# Side-chain swaps in a minibinder against an N-acetyltransferase

The target was [ribosomal protein bS18]-alanine N-acetyltransferase from Eubacteriales.

Target sequence: MASSVHIIPMSSEQAEAVYALSCECFSTPWSFQSIAGEIKNPHALTLVALREGKVVGYLNVHHVLDEGDVNLIAVRESARREGIATMLMKALFERAENAGISSYMLEVRVSNQAAVSFYTRMGFLEVGLRKGYYQKPEEDALLMKKEL

Starting binder, 93 residues: SKRRFTAKEIKEAMKELEELISEIKNERYKDLIEEGKKLVEELRKYVDEEELSKEDREKRNELASELIKIYFKLFEFHGHPALVEMRAEGLKI

Folding the sequences together gives this model.
């Protein structure tokens, strides 16, 4: 990639850009108010990837006690396949160790082979299923966990 | 995670989870609800004991931690069902 990418916690300065990217990436994105509200949520961490001062990706997690839940990772379509999601995840893991977080959990559609492959490469292991968890279409969720 | 919980805190957490579970009608959460119910039942073995061994106090604390994690997940998903939908789409890389 021609320009360096920097990973920082989201502040109010990036919230509109994160909302815009979320709308580009997801069919039912959070409202702007929900995204901005994550800044003040003591259980939430949102990391943004910046290239030339512009948001090109983000990651959102919630933490309770020593465990985190990875909610989503999104990279702007024009910046995909450049390792930005990996940079976001690695920055998360580095911060987590200093914060006393010992593991991350997530759910993913059992059919989403690309996501399962990415999370496996990041060190997540399959640990269970939630039957019929997703709708339209109905599908099981694969549970994955990374120990840090 | 070595956060220590008192018996009073654990009893309150158990009550809070049972009340939340009673409010949830969505079958999507049935596995998570069953996990929570099992934790409550296991904690009943410890929460009223006045004298516990070190090992049993540690076990009680571990169970309480897991119960709190289940409660938070159910609370967030029940109050914010859009979060579940975004997690289904949640990887765009």
């Amino acid at each position: 990639m021609a320009s360096s990418v920097h990973i920082i916690p989201m502040s109010s300065e990036q919230a509109e850009a994160v909302y815009a990217l979320s709308c580009e990436c997801f069919s039912t994105p959070w409202s702007f108010q929900s995204i901005a509200g994550e800044i003040k949520n003591p259980h939430a961490l949102t990391l943004v990837a910046l290239r030339e001062g512009k948001v090109v990706g983000y990651l959102n997690v919630h933490h309770v006690l020593d465990e985190g839940d990875v909610n989503l990772i999104a990279v702007r379509e024009s910046a995909r396949r450049e390792g930005i999601a990996t940079m976001l995840m690695k920055a998360l893991f580095e911060r987590a160790e200093n914060a006393g977080i010992s593991s991350y959990m997530l759910e993913v559609r059992v059919s989403n082979q690309a996501a399962v492959s990415f999370y496996t490469r990041m060190g997540f292991l399959e640990v269970g299923l939630r039957k019929g968890y997703y709708q339209k279409p109905e599908e099981d969720a694969l549970l994955m966990k990374k120990e840090l | 995670s070595k956060r220590r919980f008192t018996a009073k805190e654990i009893k309150e957490a158990m009550k809070e989870l049972e009340e939340l579970i009673s409010e949830i009608k969505n079958e999507r959460y049935k596995d998570l609800i069953e996990e929570g119910k099992k934790l409550v039942e296991e904690l009943r073995k410890y929460v009223d004991e006045e004298e516990l061994s070190k090992e049993d106090r540690e076990k009680r604390n571990e169970l309480a931690s897991e119960l709190i994690k289940i409660y938070f997940k159910l609370f967030e998903f029940h109050g914010h069902p859009a979060l579940v939908e975004m997690r289904a789409e949640g990887l765009k890389i």

The target's site combined strands bearing acidic Asp69 and Glu107 with loops bearing aromatic Phe26, Trp30, Tyr133 and Tyr134. The binder met it mainly through helices 3 and 4 and its C-terminal tail.

Every structure and binding outcome here was predicted by computation, not measured. Each variant swapped binder residues in the template, the best design so far.

## V84A+M86T+R87K

In helix 4, Val84 touched target Tyr133, Met86 lay against target Phe26, Pro29, Trp30 and Leu72, and Arg87 bonded to target Asn71 and Glu107. Predicted engagement was greatly reduced relative to the template. The variant could not be placed reliably, leaving no contacts to explain the loss.

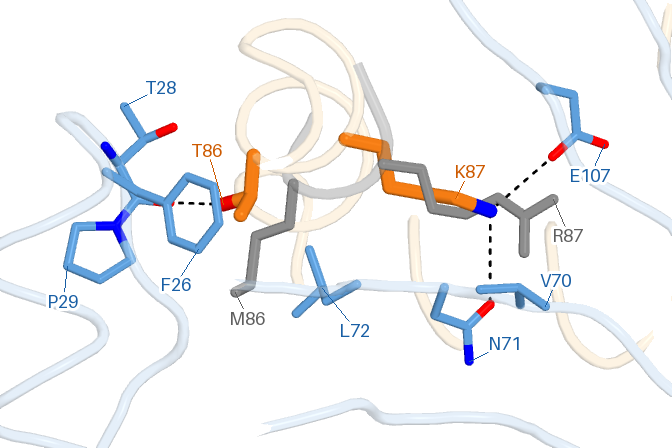
M86T and R87K near target Phe26, Asn71 and Glu107, with old side chains gray, new ones orange and target residues blue. The close-ups each come from a single predicted structure, whose polar contacts are dashed; the description keeps to bonds found in a majority of the models.

## R28Q+E76Y+L83I

Loop residue Arg28 grazed target Tyr133 and Gln135, helix 3's Glu76 grazed target His62, and helix 4's Leu83 touched target Trp30 and Asn71. Modelled association improved greatly, and this variant became the template.

Gln28 hydrogen-bonded to target Tyr133's backbone, and Ile83 kept leucine's partners. Tyr76 hydrogen-bonded to target Asn41 and His43 and lay against His43 and His62. Its ring and hydroxyl plausibly suited this polar, aromatic patch, although no swap was isolated.

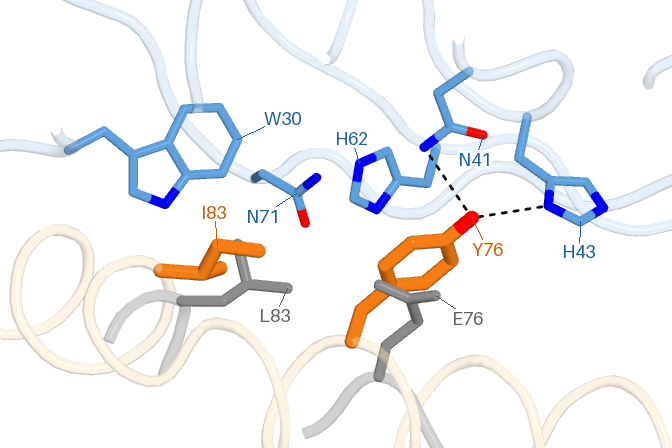
L83I and E76Y among target Trp30, Asn41, His43, His62 and Asn71.

## H80N+M86T

Loop residue His80 skimmed target Trp30 and Ser34, while Met86 occupied the hydrophobic patch around target Phe26. Predicted binding was stronger than in the template, and both swaps were carried forward.

Asn80 remained peripheral. Thr86 lost target Pro29 but kept the other packing partners and hydrogen-bonded to target Trp30. That bond may have helped, though either swap could have contributed.

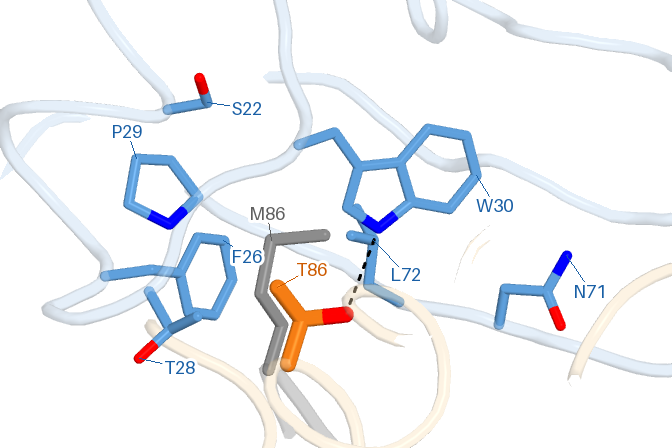
M86T beside target Phe26, Pro29, Trp30 and Leu72.

## F77R

Phe77, in helix 3, scarcely reached target Asp69 and Tyr133. Given F77R, binding was expected to improve, and the variant became the template.

Arg77 formed salt bridges with target Asp69 and Glu107 and hydrogen-bonded to target Tyr133. Binder Lys73 shifted from those acids to target Glu67. Matching the acidic patch apparently outweighed repulsion from nearby target Arg130.

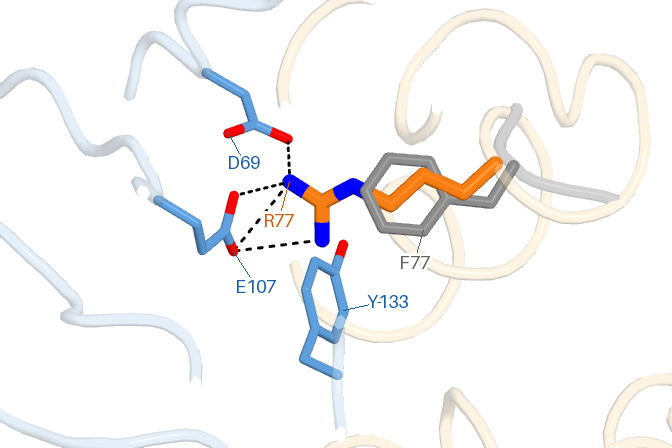
F77R beside target Asp69, Glu107 and Tyr133.

## V84K+R87K

Val84 touched target Tyr133 and Tyr134; Arg87 hydrogen-bonded to target Tyr119 and the backbones of Val70, Asn71 and Glu107. In silico, the pair looked neutral, and the template stayed.

Lys87 retained the bonds to target Val70 and Glu107. Lys84 bonded to target Tyr133's backbone as binder Gln28 let go, suggesting an even trade.

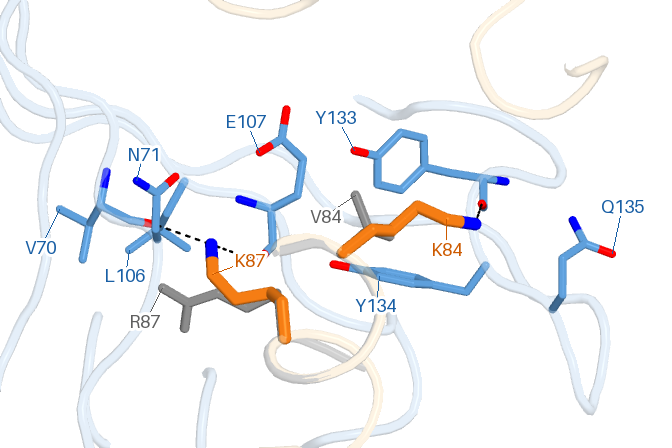
R87K and V84K near target Val70, Glu107 and Tyr133.

## R3L

Arg3, in the N-terminal loop, rested on target Leu65. Predicted engagement with R3L was comparable, and the template stayed. Leucine kept the contact, which apparently needed no charge.

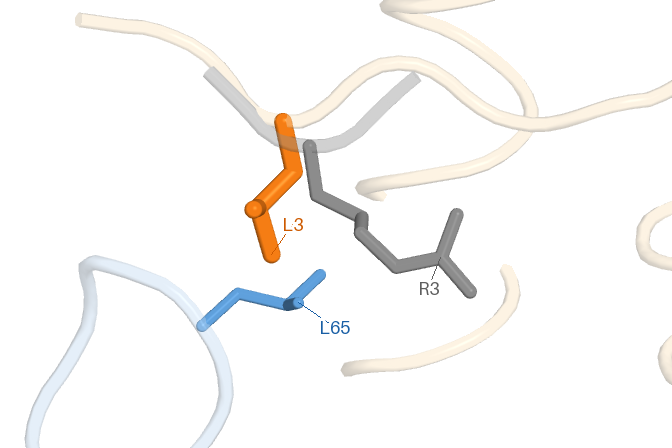
R3L beside target Leu65.

## E85Y

Glu85, in helix 4, brushed target Thr28. With E85Y, modelled association seemed to hold, and the swap was not kept. Tyrosine made fuller contact with that threonine, apparently to little benefit.

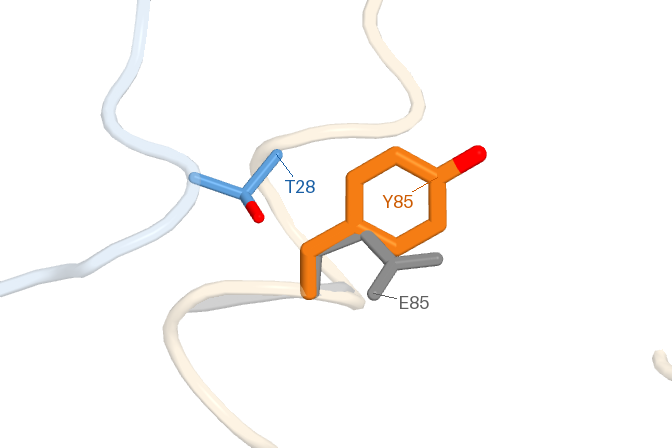
E85Y beside target Thr28.

## Q28E+E85K+A88K

Gln28 bonded to target Tyr133, and Glu85 brushed target Thr28. Helix 4's Ala88 touched target Tyr134 and bonded through its backbone to target Arg109. Predicted binding was weaker than in the template.

Glu28 lost the hydrogen bond, Lys85 leaned on target Thr28, and Lys88 kept alanine's contacts. The lost bond or added positive charge near target Arg109 may have been costly.

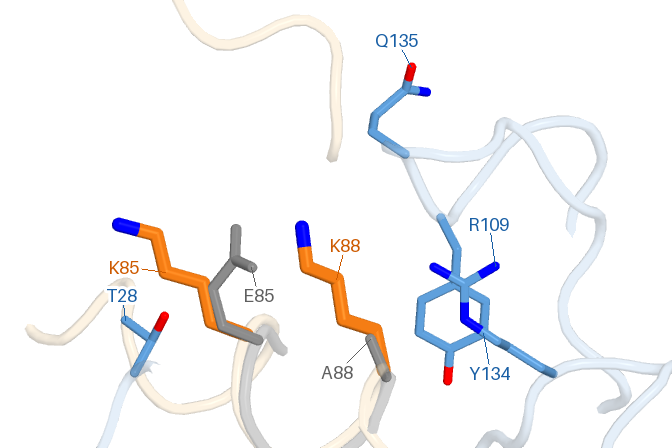
A88K and E85K near target Thr28, Arg109 and Tyr134.

## Y76F+I83L+A88K

Tyr76 bonded to target Asn41 and His43, Ile83 touched target Trp30 and Asn71, and Ala88 met target Arg109 and Tyr134. Given these swaps, diminished binding was expected.

Phe76 preserved the packing but, lacking a hydroxyl, lost the hydrogen bonds. Leu83 kept its partners, and Lys88 added a bond to target Gln135's backbone. The missing hydroxyl was a plausible cause, inseparable here from the other swaps.

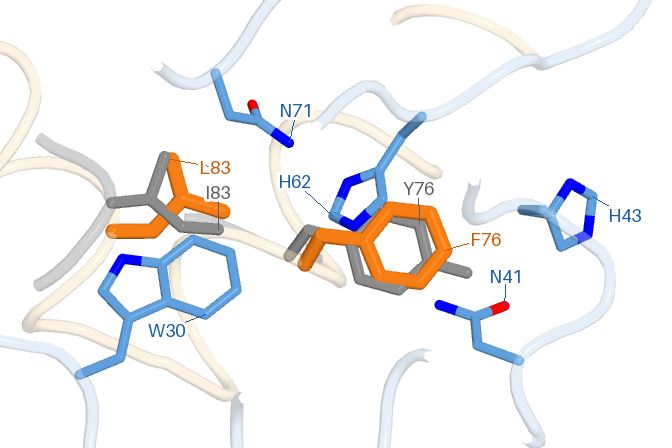
Y76F and I83L among target Trp30, Asn41, His43 and Asn71.

## I68L

Ile68, in helix 3, lay against target Leu65. Computationally, I68L looked like an even exchange and was not adopted. Leucine, similar in size and hydrophobicity, made the same contact.

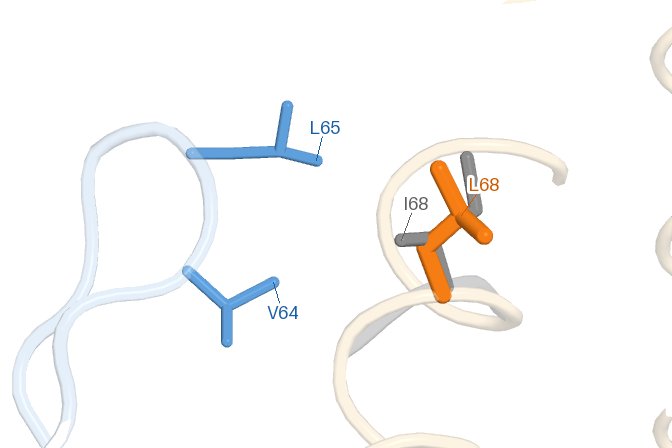
I68L beside target Val64 and Leu65.

## K69R

Lys69, in helix 3, paired with target Asp66 and touched target Leu65 and Glu67. Predicted engagement was comparable, so lysine stayed. Arginine lost target Leu65 but preserved the salt bridge, suggesting that either cation served.

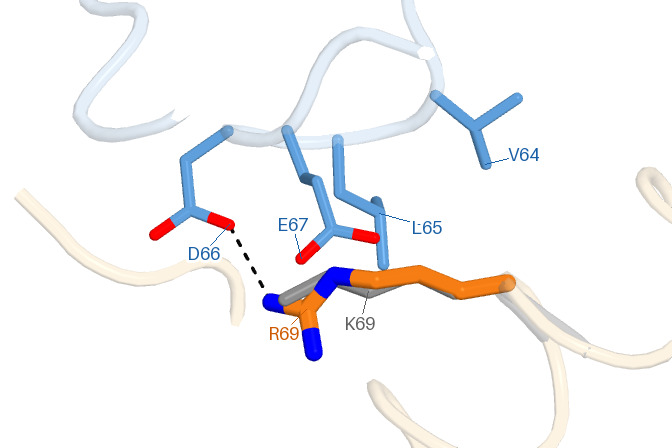
K69R beside target Leu65, Asp66 and Glu67.

## I68M

Ile68, resting on target Leu65, was swapped for methionine. Modelled association seemed to hold, leaving the template unchanged. Met68 only grazed target Val64 and Leu65, so close packing here probably mattered little.

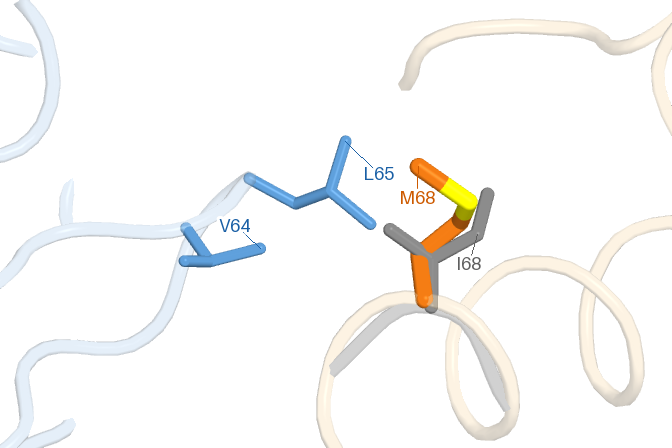
I68M beside target Val64 and Leu65.

## R77N+N80T+R87Q

Arg77 bridged target Asp69 and Glu107, Asn80 skimmed target Trp30 and Ser34, and Arg87 bonded to the target's strands. Predicted binding was far weaker than in the template.

The binder adopted a different pose, with Asn77 bonding to target Trp30, Thr80 touching target Thr28 and Gln87 touching target Arg80. Removing both arginines may have released it from the acidic patch.

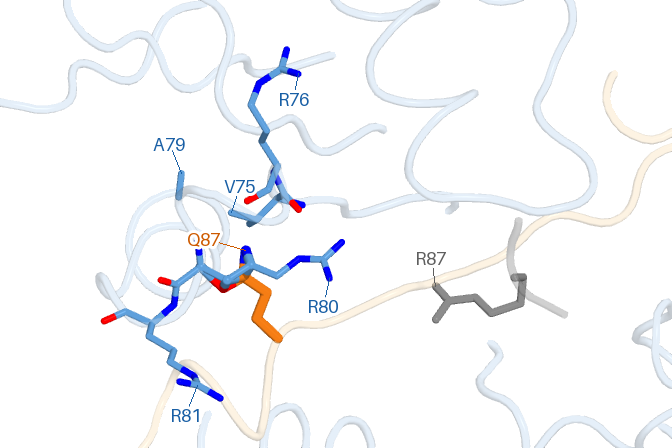
R87Q near target Arg80 and Arg81, with the old binder laid onto the new pose.

## Y76Q+R87M

Tyr76 engaged target Asn41, His43 and His62, while Arg87 bonded to the target's strands and Tyr119. Given this pair, binding was expected to diminish.

Gln76 touched only target His62, and Met87 lay against target Asn71 and Glu107 without hydrogen bonds. Binder Arg77 also lost its bridge to target Asp69. These losses probably contributed, but their shares remained unresolved.

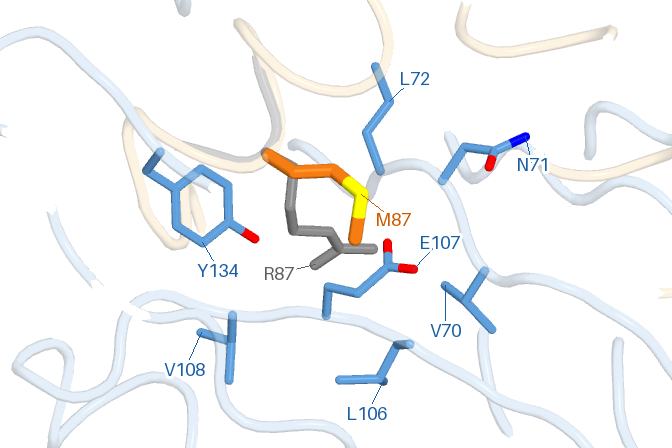
R87M near target Asn71, Glu107 and Tyr134.

## R3V+F72Y+I83V

Arg3 touched target Leu65, helix 3's Phe72 touched target His43 and Val64, and Ile83 touched target Trp30 and Asn71. In silico, the variant looked equivalent and was set aside. Each new side chain kept the same partners, suggesting some tolerance at these positions.

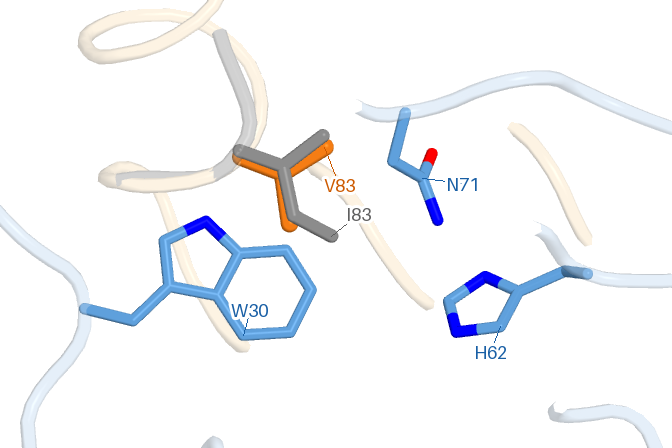
I83V beside target Trp30, His62 and Asn71.

## Q28M+F72M+R77Y

Gln28 bonded to target Tyr133, Phe72 touched target His43 and Val64, and Arg77 bridged the target's acids. Predicted engagement was reduced relative to the template.

Met28 touched target Gln135 instead, Met72 kept only target Val64, and Tyr77 made glancing contacts. Binder Lys73 returned to target Asp69 and Glu107, apparently without offsetting the combined losses.

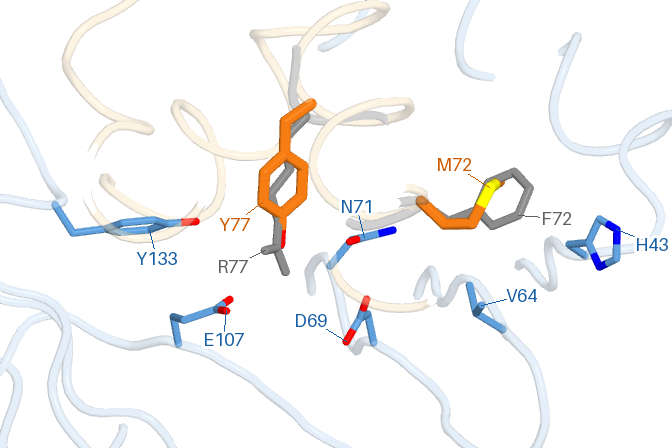
R77Y and F72M near target His43, Val64, Asp69 and Glu107.

## V84K+A88K

Val84 rested on target Tyr133 and Tyr134, and Ala88 met target Tyr134 and Arg109. With both lysines, modelled association seemed to deteriorate.

Lys84 again replaced binder Gln28 in bonding to target Tyr133, while Lys88 approached positively charged target Arg109. Repulsion was plausible: every variant containing A88K fared worse, although that swap was never tested alone.

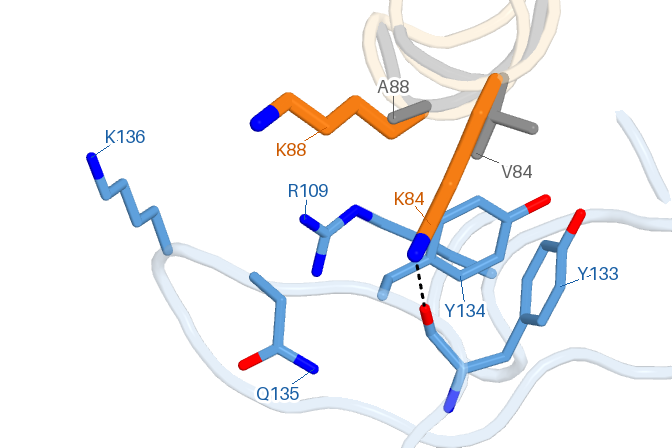
A88K and V84K near target Arg109, Tyr133 and Tyr134.

## R87P

Arg87 bonded to target Val70, Asn71, Glu107 and Tyr119 and touched target Tyr134. With R87P, predicted binding was about as strong as in the template, which was retained.

Pro87 touched only target Leu72. The contacts did not explain this tolerance, especially as proline usually disrupts helices. The result cautioned against blaming earlier losses on Arg87's removal alone.

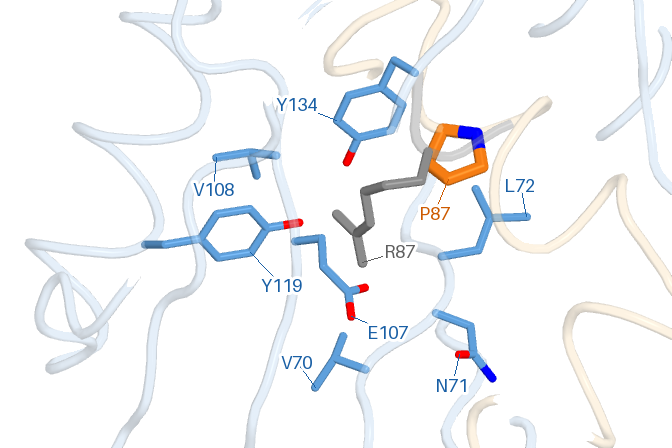
R87P near target Asn71, Leu72, Glu107 and Tyr119.

## The resulting design: R28Q+E76Y+F77R+H80N+L83I+M86T

The F77R variant, carrying the earlier retained swaps, was best overall. Its interface was modelled confidently, and its predicted binding far exceeded the starting design's.

Final sequence: SKRRFTAKEIKEAMKELEELISEIKNEQYKDLIEEGKKLVEELRKYVDEEELSKEDREKRNELASELIKIYFKLFYRHGNPAIVETRAEGLKI

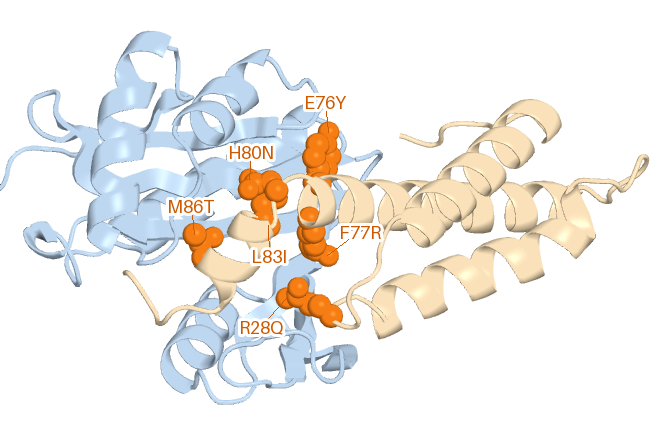
The final complex, with the target pale blue, the binder pale orange and side chains differing from the start as orange spheres.

The predictions favored arginine at binder position 77, facing target Asp69 and Glu107, the only gain traced to a single swap. In combinations, they favored Tyr76 against the target's histidines, Gln28 bonding to target Tyr133, and Thr86 bonding to target Trp30, accompanied by Asn80. An aliphatic residue at 83 and a cation at 69 suited their neighbors. The binder's tail, Glu89 to Ile93, supplied further packing and hydrogen bonds but was never varied.

Binder positions 3, 68, 85 and even 87 tolerated the single swaps tried. The predictions disfavored combinations that removed Arg77 or Tyr76, placed lysine at 88, or changed positions 84, 86 and 87 together as V84A+M86T+R87K.